The target is glycine cleavage system H protein.

Target sequence: MLKYTEEHEWLNVEGDIATIGITQHAATQLGDLVFVELPKIGASLKKGAAAAVVESVKTASDVYAPLDGSVVEINQPVADDPTIISADPLGRGWLYKLRVANLADLDGFLDEAAYANLIA

Starting antibody Fv, numbered sequentially along each chain: VH: EVQLVQSGAEVKKPGSSVKVSCKASGYTKTSRNRHWVRQAPGQGLEWIGEIKEHTVDTKYNQKFKDRATLTVDKSTSTAYMELSSLRSEDTAVYYCARFPGKLQPDEEEVWGQGTLVTVSS VL: DIQMTQSPSSVSASVGDRVTITCKASQSIRKNLAWYQQKPGKSPKLLIYKTGNLQSGVPSRFSDSGSGTDFTLTISSLQPEDFATYFCQQDYEEPYTFGGGTKVEIK

This is the structural model for those sequences.
């Protein structure tokens, strides 16, 4: 189940696990990434807390947790090679996975059509 | 280009409410937030909160949370900031602004022209 | 809340002078700092965002530096149009907060 934020993050939710990344639109706007900092496995995140950092040659941007949860997995390959995110942000370029604290929190996100309208 | 046009100046009595509008035009893409910031005469700037147009997600500076209400009319791209239980210290110029998205740092930051709200008895 | 302490509160300077304004955050904001210029009766104008990123159309005499808690805005050669009040602002953590401002005025 693929969902989006107005901050250009995507979530893919399977059960109570959400995979988090940045959208193709965000990847295009940022340009080539040169650095990524991922959250620590086991970290407890609140909605709006800084979870990851993505940095282009121009600037660094925080990627904020879209909902409350705990980090259960990180994509170490993208920390080793941030260009993976630039090349495939919805696939191999995922950032981290959260165990969602409250599944009702998923009701506030955009679907694909609403996100496409946002970036049109 | 994005433009933000605010409603005109208002004079209010203590204890009343004010509702300032902020109409956006020229959106071509993405970050459709409206931030509200005020500036009392001779003072610095104070962030009130943010509303996102599509999700209607709101965030408030705790200082204002019990008196401020942010809303948006998606059909007109108009955001509103309502401040209740007005006091003389609420006299300020109220700005709306569109800030760049965190993942789109090169987006244009746009400010409205400001709305003077004067609270006097 | 992250407090932004700005100094000095005012500067008297002449055209051509180098002006330096400092801003200190009460906790690390990494490079999440912006600088604004404001003239009387006008909305704030963004000069620099995310520390080091000059907004389009802003003259190159404006620059900044810093990371963590200590930040500096520099105007390398003050021009007549630069007499204004300058604010720093953090956007790392809500509520977003501003420095108290620095008024740059004619000597």
């Amino acid at each position: 189940m693929l969902k989006y934020t107005e901050e250009h993050e995507w979530l893919n939710v399977e059960g109570d696990i959400a995979t988090i990344g940045i959208t193709q639109h965000a990847a295009t706007q940022l340009g080539d990434l040169v650095f990524v900092e991922l959250p620590k496995i086991g970290a407890s995140l609140k909605k709006g807390a800084a979870a990851a950092v993505v940095e282009s040659v121009k600037t660094a941007s925080d990627v904020y947790a879209p909902l409350d949860g705990s980090v259960v997995e990180i994509n170490q390959p993208v920390a080793d090679d941030p260009t993976i995110i630039s090349a495939d942000p919805l696939g191999r370029g995922w950032l981290y996975k959260l165990r969602v604290a409250n599944l009702a929190d998923l009701d506030g996100f955009l679907d694909e059509a609403a996100y496409a309208n946002l970036i049109a | 280009e994005v433009q933000l046009v605010q409603s005109g100046a208002e004079v209010k009595k203590p204890g009343s409410s004010v509702k300032v509008s902020c109409k956006a035009s020229g959106y071509t893409k993405t970050s459709r937030n409206r931030h509200w910031v005020r500036q009392a005469p001779g003072q610095g700037l104070e962030w009130i909160g943010e509303i996102k147009e599509h999700t209607v997600d709101t965030k408030y500076n705790q200082k204002f949370k019990d008196r401020a209400t942010l809303t948006v009319d998606k059909s007109t791209s108009t955001a509103y900031m309502e401040l209740s239980s007005l006091r003389s210290e609420d006299t300020a110029v109220y700005y709306c602004a569109r800030f760049p998205g965190k993942l789109q740092p090169d987006e244009e930051e746009v400010w409205g022209q400001g709305t003077l709200v004067t609270v006097s008895s | 809340d992250i407090q932004m302490t700005q100094s000095p509160s005012s500067v008297s300077a002449s055209v051509g002078d180098r002006v330096t304004i400092t801003c200190k955050a009460s906790q690390s904001i990494r490079k999440n700092l912006a600088w604004y210029q404001q003239k009387p009766g006008k909305s704030p104008k963004l000069l620099i965002y995310k520390t080091g990123n000059l907004q389009s159309g802003v003259p190159s005499r404006f620059s900044d530096s810093g990371s963590g808690t200590d930040f500096t805005l520099t105007i390398s050669s003050l021009q007549p149009e630069d007499f204004a009040t300058y604010f720093c602002q953090q956007d790392y953590e809500e509520p977003y907060t501003f420095g108290g401002g620095t008024k740059v005025e004619i000597k």

All structures and mutation effects described here are inferred from computational predictions rather than measured.

## Candidate 1

VH threonine 28 to tyrosine is combined with VH serine 31 to histidine. Neither original CDR-H1 residue touches the target consistently. The pair is disfavored by the calculation, and the starting design remains the template. No reliable pose emerges, and the two effects cannot be separated.

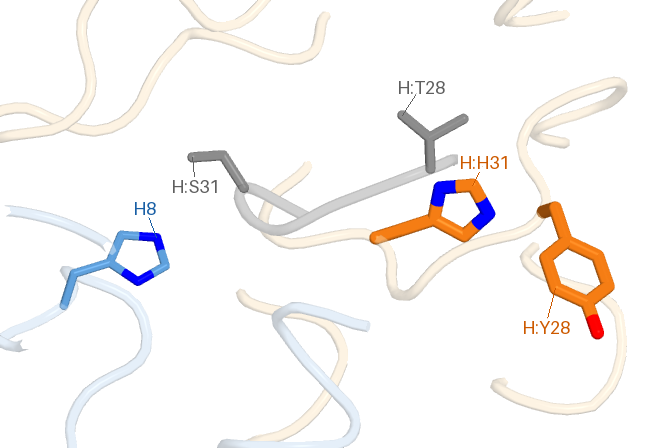
VH threonine 28 to tyrosine and serine 31 to histidine are overlaid on the template pose near target His8, with old side chains gray, new ones orange and target residues blue. The close-ups each come from a single predicted structure, whose polar contacts are dashed; the text goes by what most predictions agree on, which may be fewer bonds.

## Candidate 2

VH serine 31 to threonine adds a methyl group at a position without stable target contact. The calculation disfavors it. The complex is not confidently modelled, and the contacts offer no explanation.

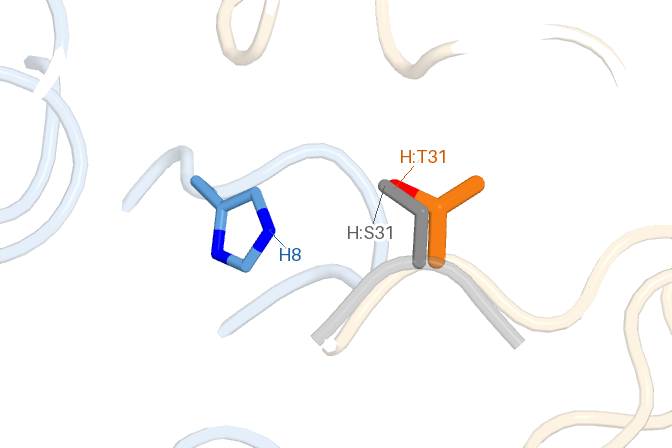
VH serine 31 to threonine is shown with target His8.

## Candidate 3

VL lysine 50 to tyrosine replaces a CDR-L2 residue that grazes target Thr59 and Ala60. This mutation is disfavored, with no dependable pose. A rigid ring may fit here less easily than a flexible, charged chain.

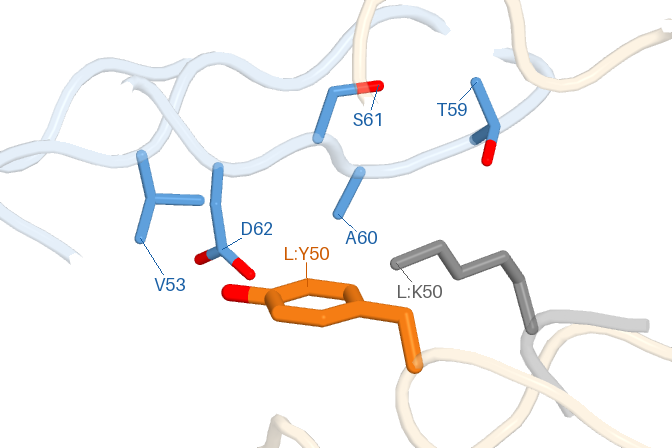
VL lysine 50 to tyrosine is shown with target Val53 and Thr59 through Asp62.

## Candidate 4

VH glutamine 104 to histidine alters a CDR-H3 residue that hydrogen-bonds to target His8 and His25 and rests against His8 and Gln29. The candidate is disfavored and its placement is uncertain. Histidine may be unable to reproduce the reach of glutamine's amide.

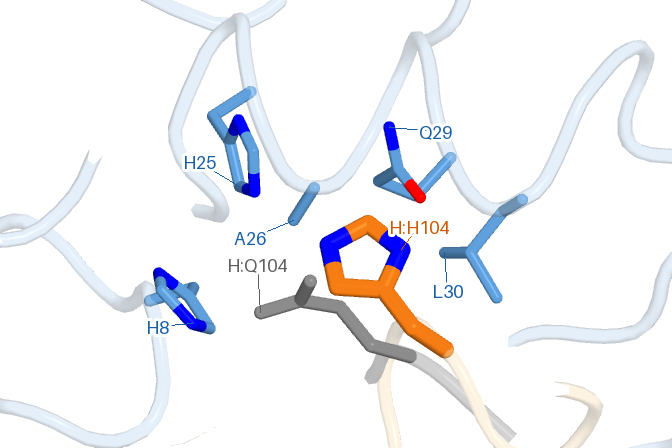
VH glutamine 104 to histidine is overlaid on the template pose beside target His8, His25, Ala26, Gln29 and Leu30.

## Candidate 5

VH glutamine 104 to aspartate accompanies VL arginine 30 to lysine. The glutamine bonds to target His8 and His25, while the CDR-L1 arginine forms salt bridges with target Glu37 and Asp62. The calculation disfavors the combination and yields no reliable pose. Either shorter side chain could fall short of its partners.

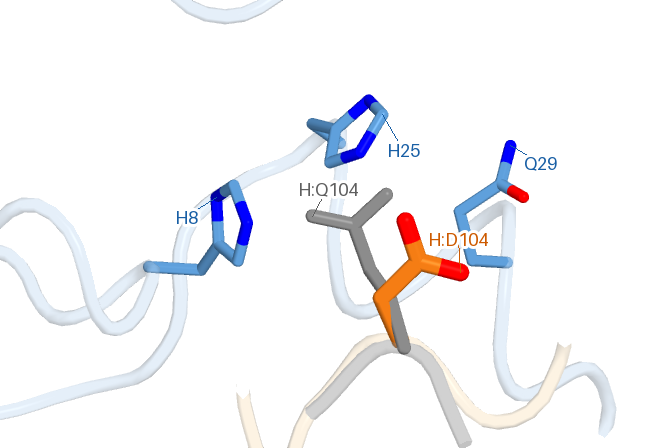
VH glutamine 104 to aspartate is shown with target His8, His25 and Gln29.

## Candidate 6

VH glutamine 104 to leucine puts a nonpolar group in place of the amide bonded to target His8 and His25. It is favored by the calculation and becomes the template.

VH Leu104 lies against target His8 and the helical residues Ala26, Gln29 and Leu30. Neighboring VH Leu103 gains a backbone hydrogen bond to target Ser61, while VL Tyr92 loses one to target Tyr64. Covering the nonpolar part of the helix probably outweighs the lost hydrogen bonds.

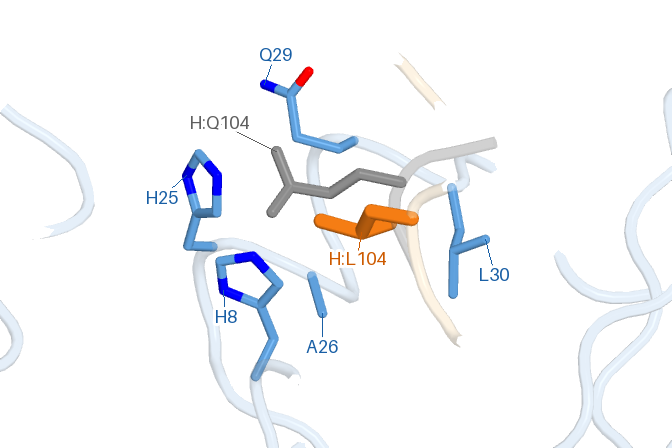
VH glutamine 104 to leucine is shown with target His8, His25, Ala26, Gln29 and Leu30.

## Candidate 7

VH glutamate 53 to isoleucine is paired with VH proline 105 to alanine. The original residues only brush target Glu6 and Ser61, respectively. The calculation favors the pair, and both mutations enter the template.

VH Ile53 still only skims target Glu6, and VH Ala105 has no consistent contact. Elsewhere, VH Arg32 now meets target Glu6, VH Asp106 hydrogen-bonds to target His8, and VL Arg30 recovers its salt bridge with target Glu37. VH Thr55 loses its backbone bond to target Glu6. Reduced repulsion near that glutamate or a freer CDR-H3 backbone could be responsible, but neither mutation is tested alone.

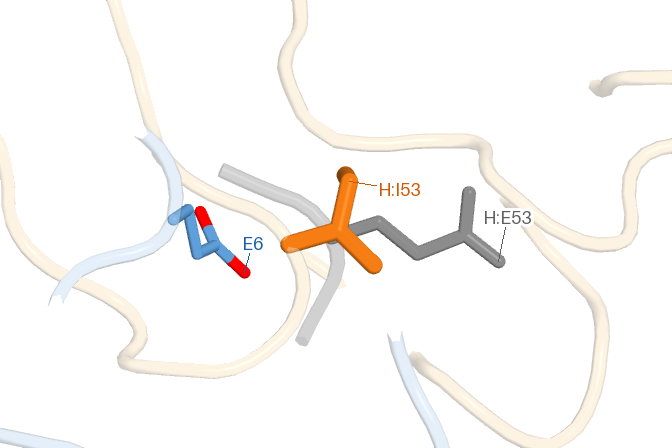
VH glutamate 53 to isoleucine is shown with target Glu6.

## Candidate 8

VL arginine 30 to lysine, now alone, changes a residue that pairs with target Glu37 and Asp62 and leans on target Val53. It is strongly disfavored, and no trustworthy pose results. Positive charge alone appears insufficient, perhaps because lysine lacks arginine's reach and broad hydrogen-bonding group.

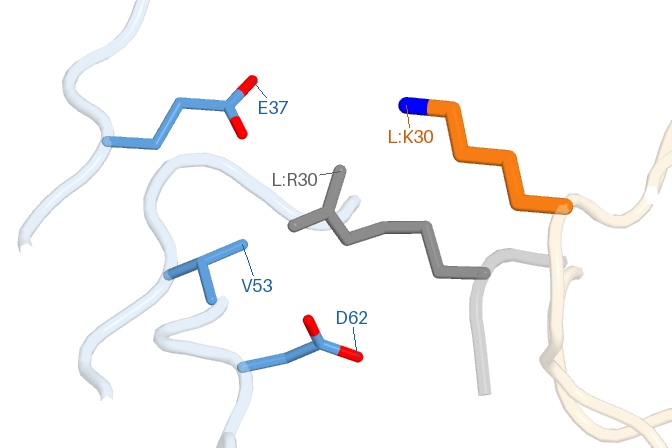
VL arginine 30 to lysine is shown with target Glu37, Val53 and Asp62.

## Candidate 9

VH threonine 55 to tyrosine enlarges a CDR-H2 residue lying against target Glu6 and Leu110. The calculation disfavors the change. Tyrosine keeps both contacts and reaches target Gly108, and VH Glu50 no longer sits near the like-charged target Glu7. However, VL Tyr92 loses contact with target Asp62. The ring may shift the interface, though the contacts do not clearly explain the result.

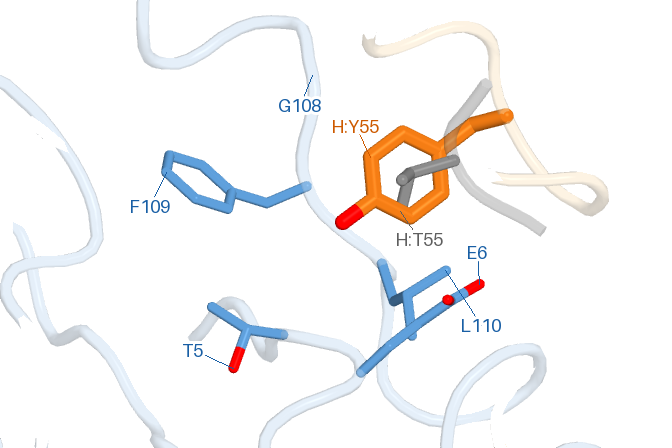
VH threonine 55 to tyrosine is shown with target Thr5, Glu6 and Gly108 through Leu110.

## Candidate 10

VL tyrosine 92 to valine shortens a CDR-L3 residue that covers target Ala50 and Asp62. This candidate is disfavored. Valine makes only glancing contact with target Gly48 and Tyr64, and VL Arg30 loses its salt bridge to target Glu37. The missing ring probably costs more than is gained as VH Lys29 engages target Ala120 and VH Glu50 separates from target Glu7.

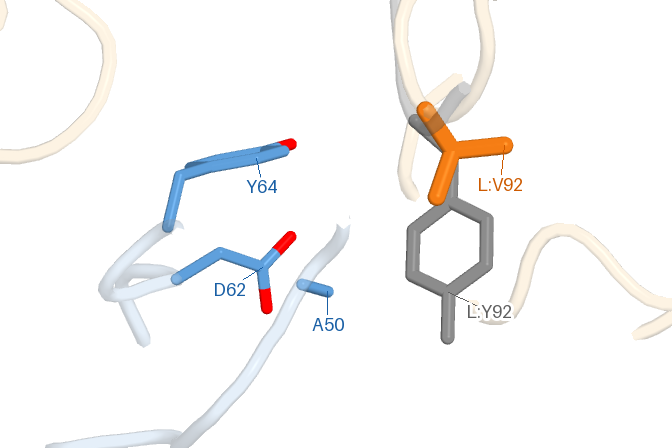
VL tyrosine 92 to valine is shown with target Ala50, Asp62 and Tyr64.

## Candidate 11

VH leucine 104 to serine places a small polar residue where leucine meets target His8, Ala26, Gln29 and Leu30. The calculation strongly disfavors it and cannot position the antibody reliably. Serine presumably leaves the nonpolar patch uncovered.

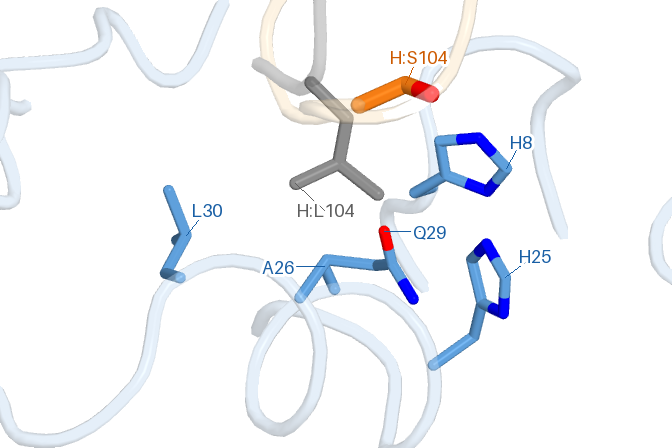
VH leucine 104 to serine is shown with target His8, His25, Ala26, Gln29 and Leu30.

## Candidate 12

VH threonine 55 to serine is combined with VH aspartate 106 to arginine. The threonine touches target Glu6 and Leu110, and the aspartate hydrogen-bonds to target His8. Together they are heavily disfavored, leaving the pose unresolved. The charge reversal, the lost methyl group or both could be responsible.

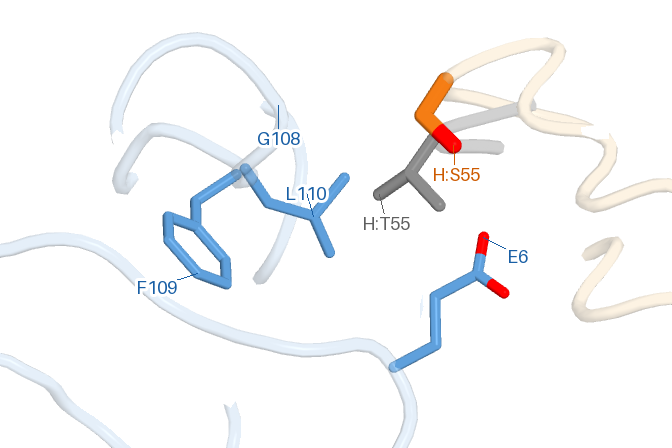
VH threonine 55 to serine is shown with target Glu6 and Gly108 through Leu110.

## Candidate 13

VH lysine 102 to phenylalanine replaces a CDR-H3 residue that rests on target Tyr64 and makes a backbone hydrogen bond to target Glu7. The mutation is strongly disfavored, with no credible pose. A flexible, positive side chain may suit this acidic neighborhood better than a bulky ring.

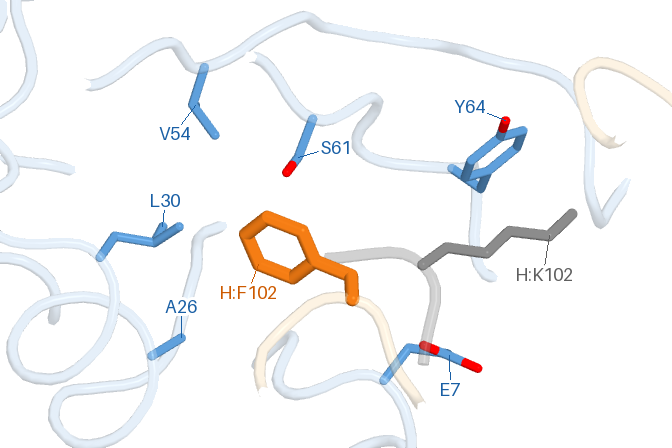
VH lysine 102 to phenylalanine is overlaid on the template pose among target Glu7, Ala26, Leu30, Val54, Ser61 and Tyr64.

## Candidate 14

VH leucine 104 to threonine puts a beta-branched residue at the position contacting target His8, Ala26, Gln29 and Leu30. The calculation disfavors it by a wide margin and gives no dependable complex. Like serine, threonine is probably too short and polar for this surface.

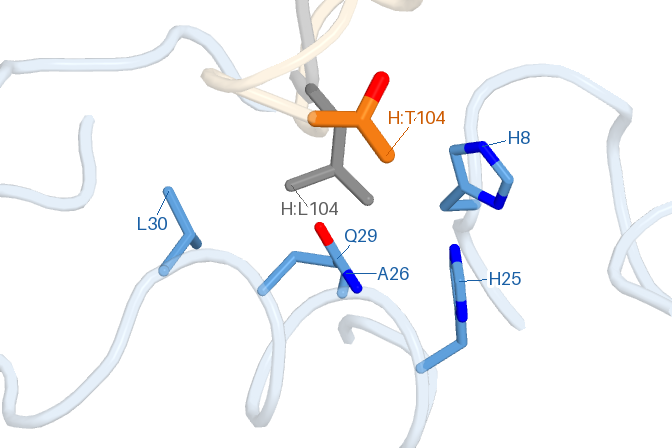
VH leucine 104 to threonine is shown with target His8, His25, Ala26, Gln29 and Leu30.

## Candidate 15

VL glutamate 94 to tyrosine changes a CDR-L3 residue with no persistent target contact. The calculation favors it, and it joins the template. VL Tyr94 settles against target Gly48, VH Lys59 hydrogen-bonds to the backbone of target Lys47, and VH Ile53 gains a backbone bond to target Glu6. VL Arg30 loses its salt bridge with target Glu37, suggesting that this pairing is dispensable. Glycine leaves the target's loop backbone exposed, which plausibly suits a flat ring.

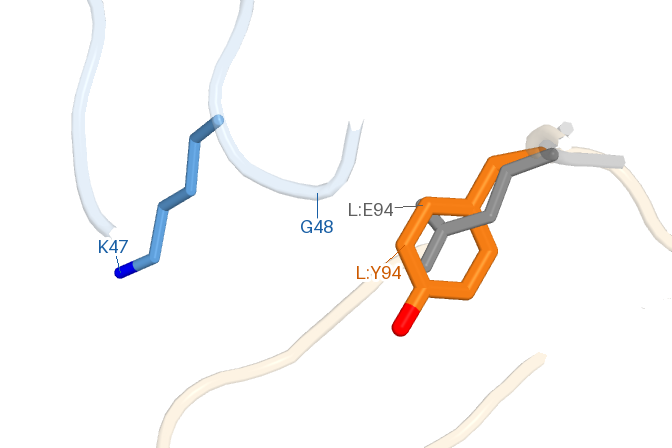
VL glutamate 94 to tyrosine is shown with target Lys47 and Gly48.

## Final design and target preferences

Candidate 15 is the best design overall. It carries VH glutamate 53 to isoleucine, glutamine 104 to leucine and proline 105 to alanine, plus VL glutamate 94 to tyrosine. The calculation strongly favors it over the start, and its predicted interface is moderately confident.

Final sequence: VH: EVQLVQSGAEVKKPGSSVKVSCKASGYTKTSRNRHWVRQAPGQGLEWIGEIKIHTVDTKYNQKFKDRATLTVDKSTSTAYMELSSLRSEDTAVYYCARFPGKLLADEEEVWGQGTLVTVSS VL: DIQMTQSPSSVSASVGDRVTITCKASQSIRKNLAWYQQKPGKSPKLLIYKTGNLQSGVPSRFSDSGSGTDFTLTISSLQPEDFATYFCQQDYEYPYTFGGGTKVEIK

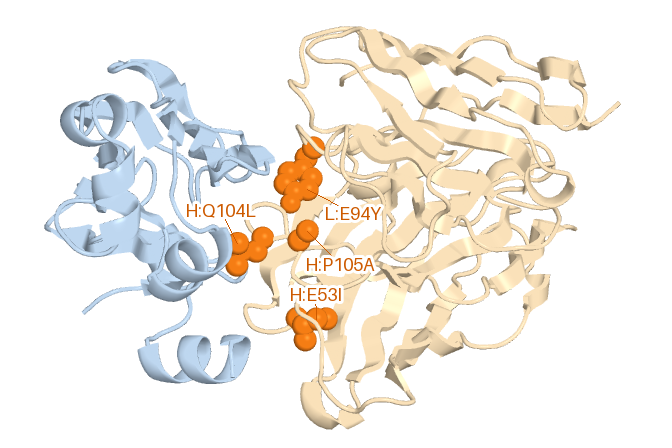
The final complex is shown with the target pale blue, the antibody pale orange and side chains that differ from the start as orange spheres.

The predictions favor a nonpolar center in CDR-H3, with VH Leu103 against target His8 and Ile22, and VH Leu104 against target Ala26 and Leu30. Beside it, they prefer lysine to phenylalanine at VH 102, and VH Asp106 supplies a hydrogen bond to target His8. Around target Glu6 and Glu7, the modelled interface uses VH Arg32, Lys52, His54 and a compact Thr55. VH Ile53 and Ala105 are supported only as a pair.

In VL, the predictions favor arginine at 30, facing target Asp62, and aromatic tyrosines at 92 and 94, over target Ala50 and Gly48.

They argue against polar or small residues at VH 104, lysine at VL 30, valine at VL 92, threonine at VH 31, and arginine at VH 106 combined with serine at VH 55. Added bulk is not generally rewarded, since the rings tried at VH 55, VH 102 and VL 50 are all disfavored.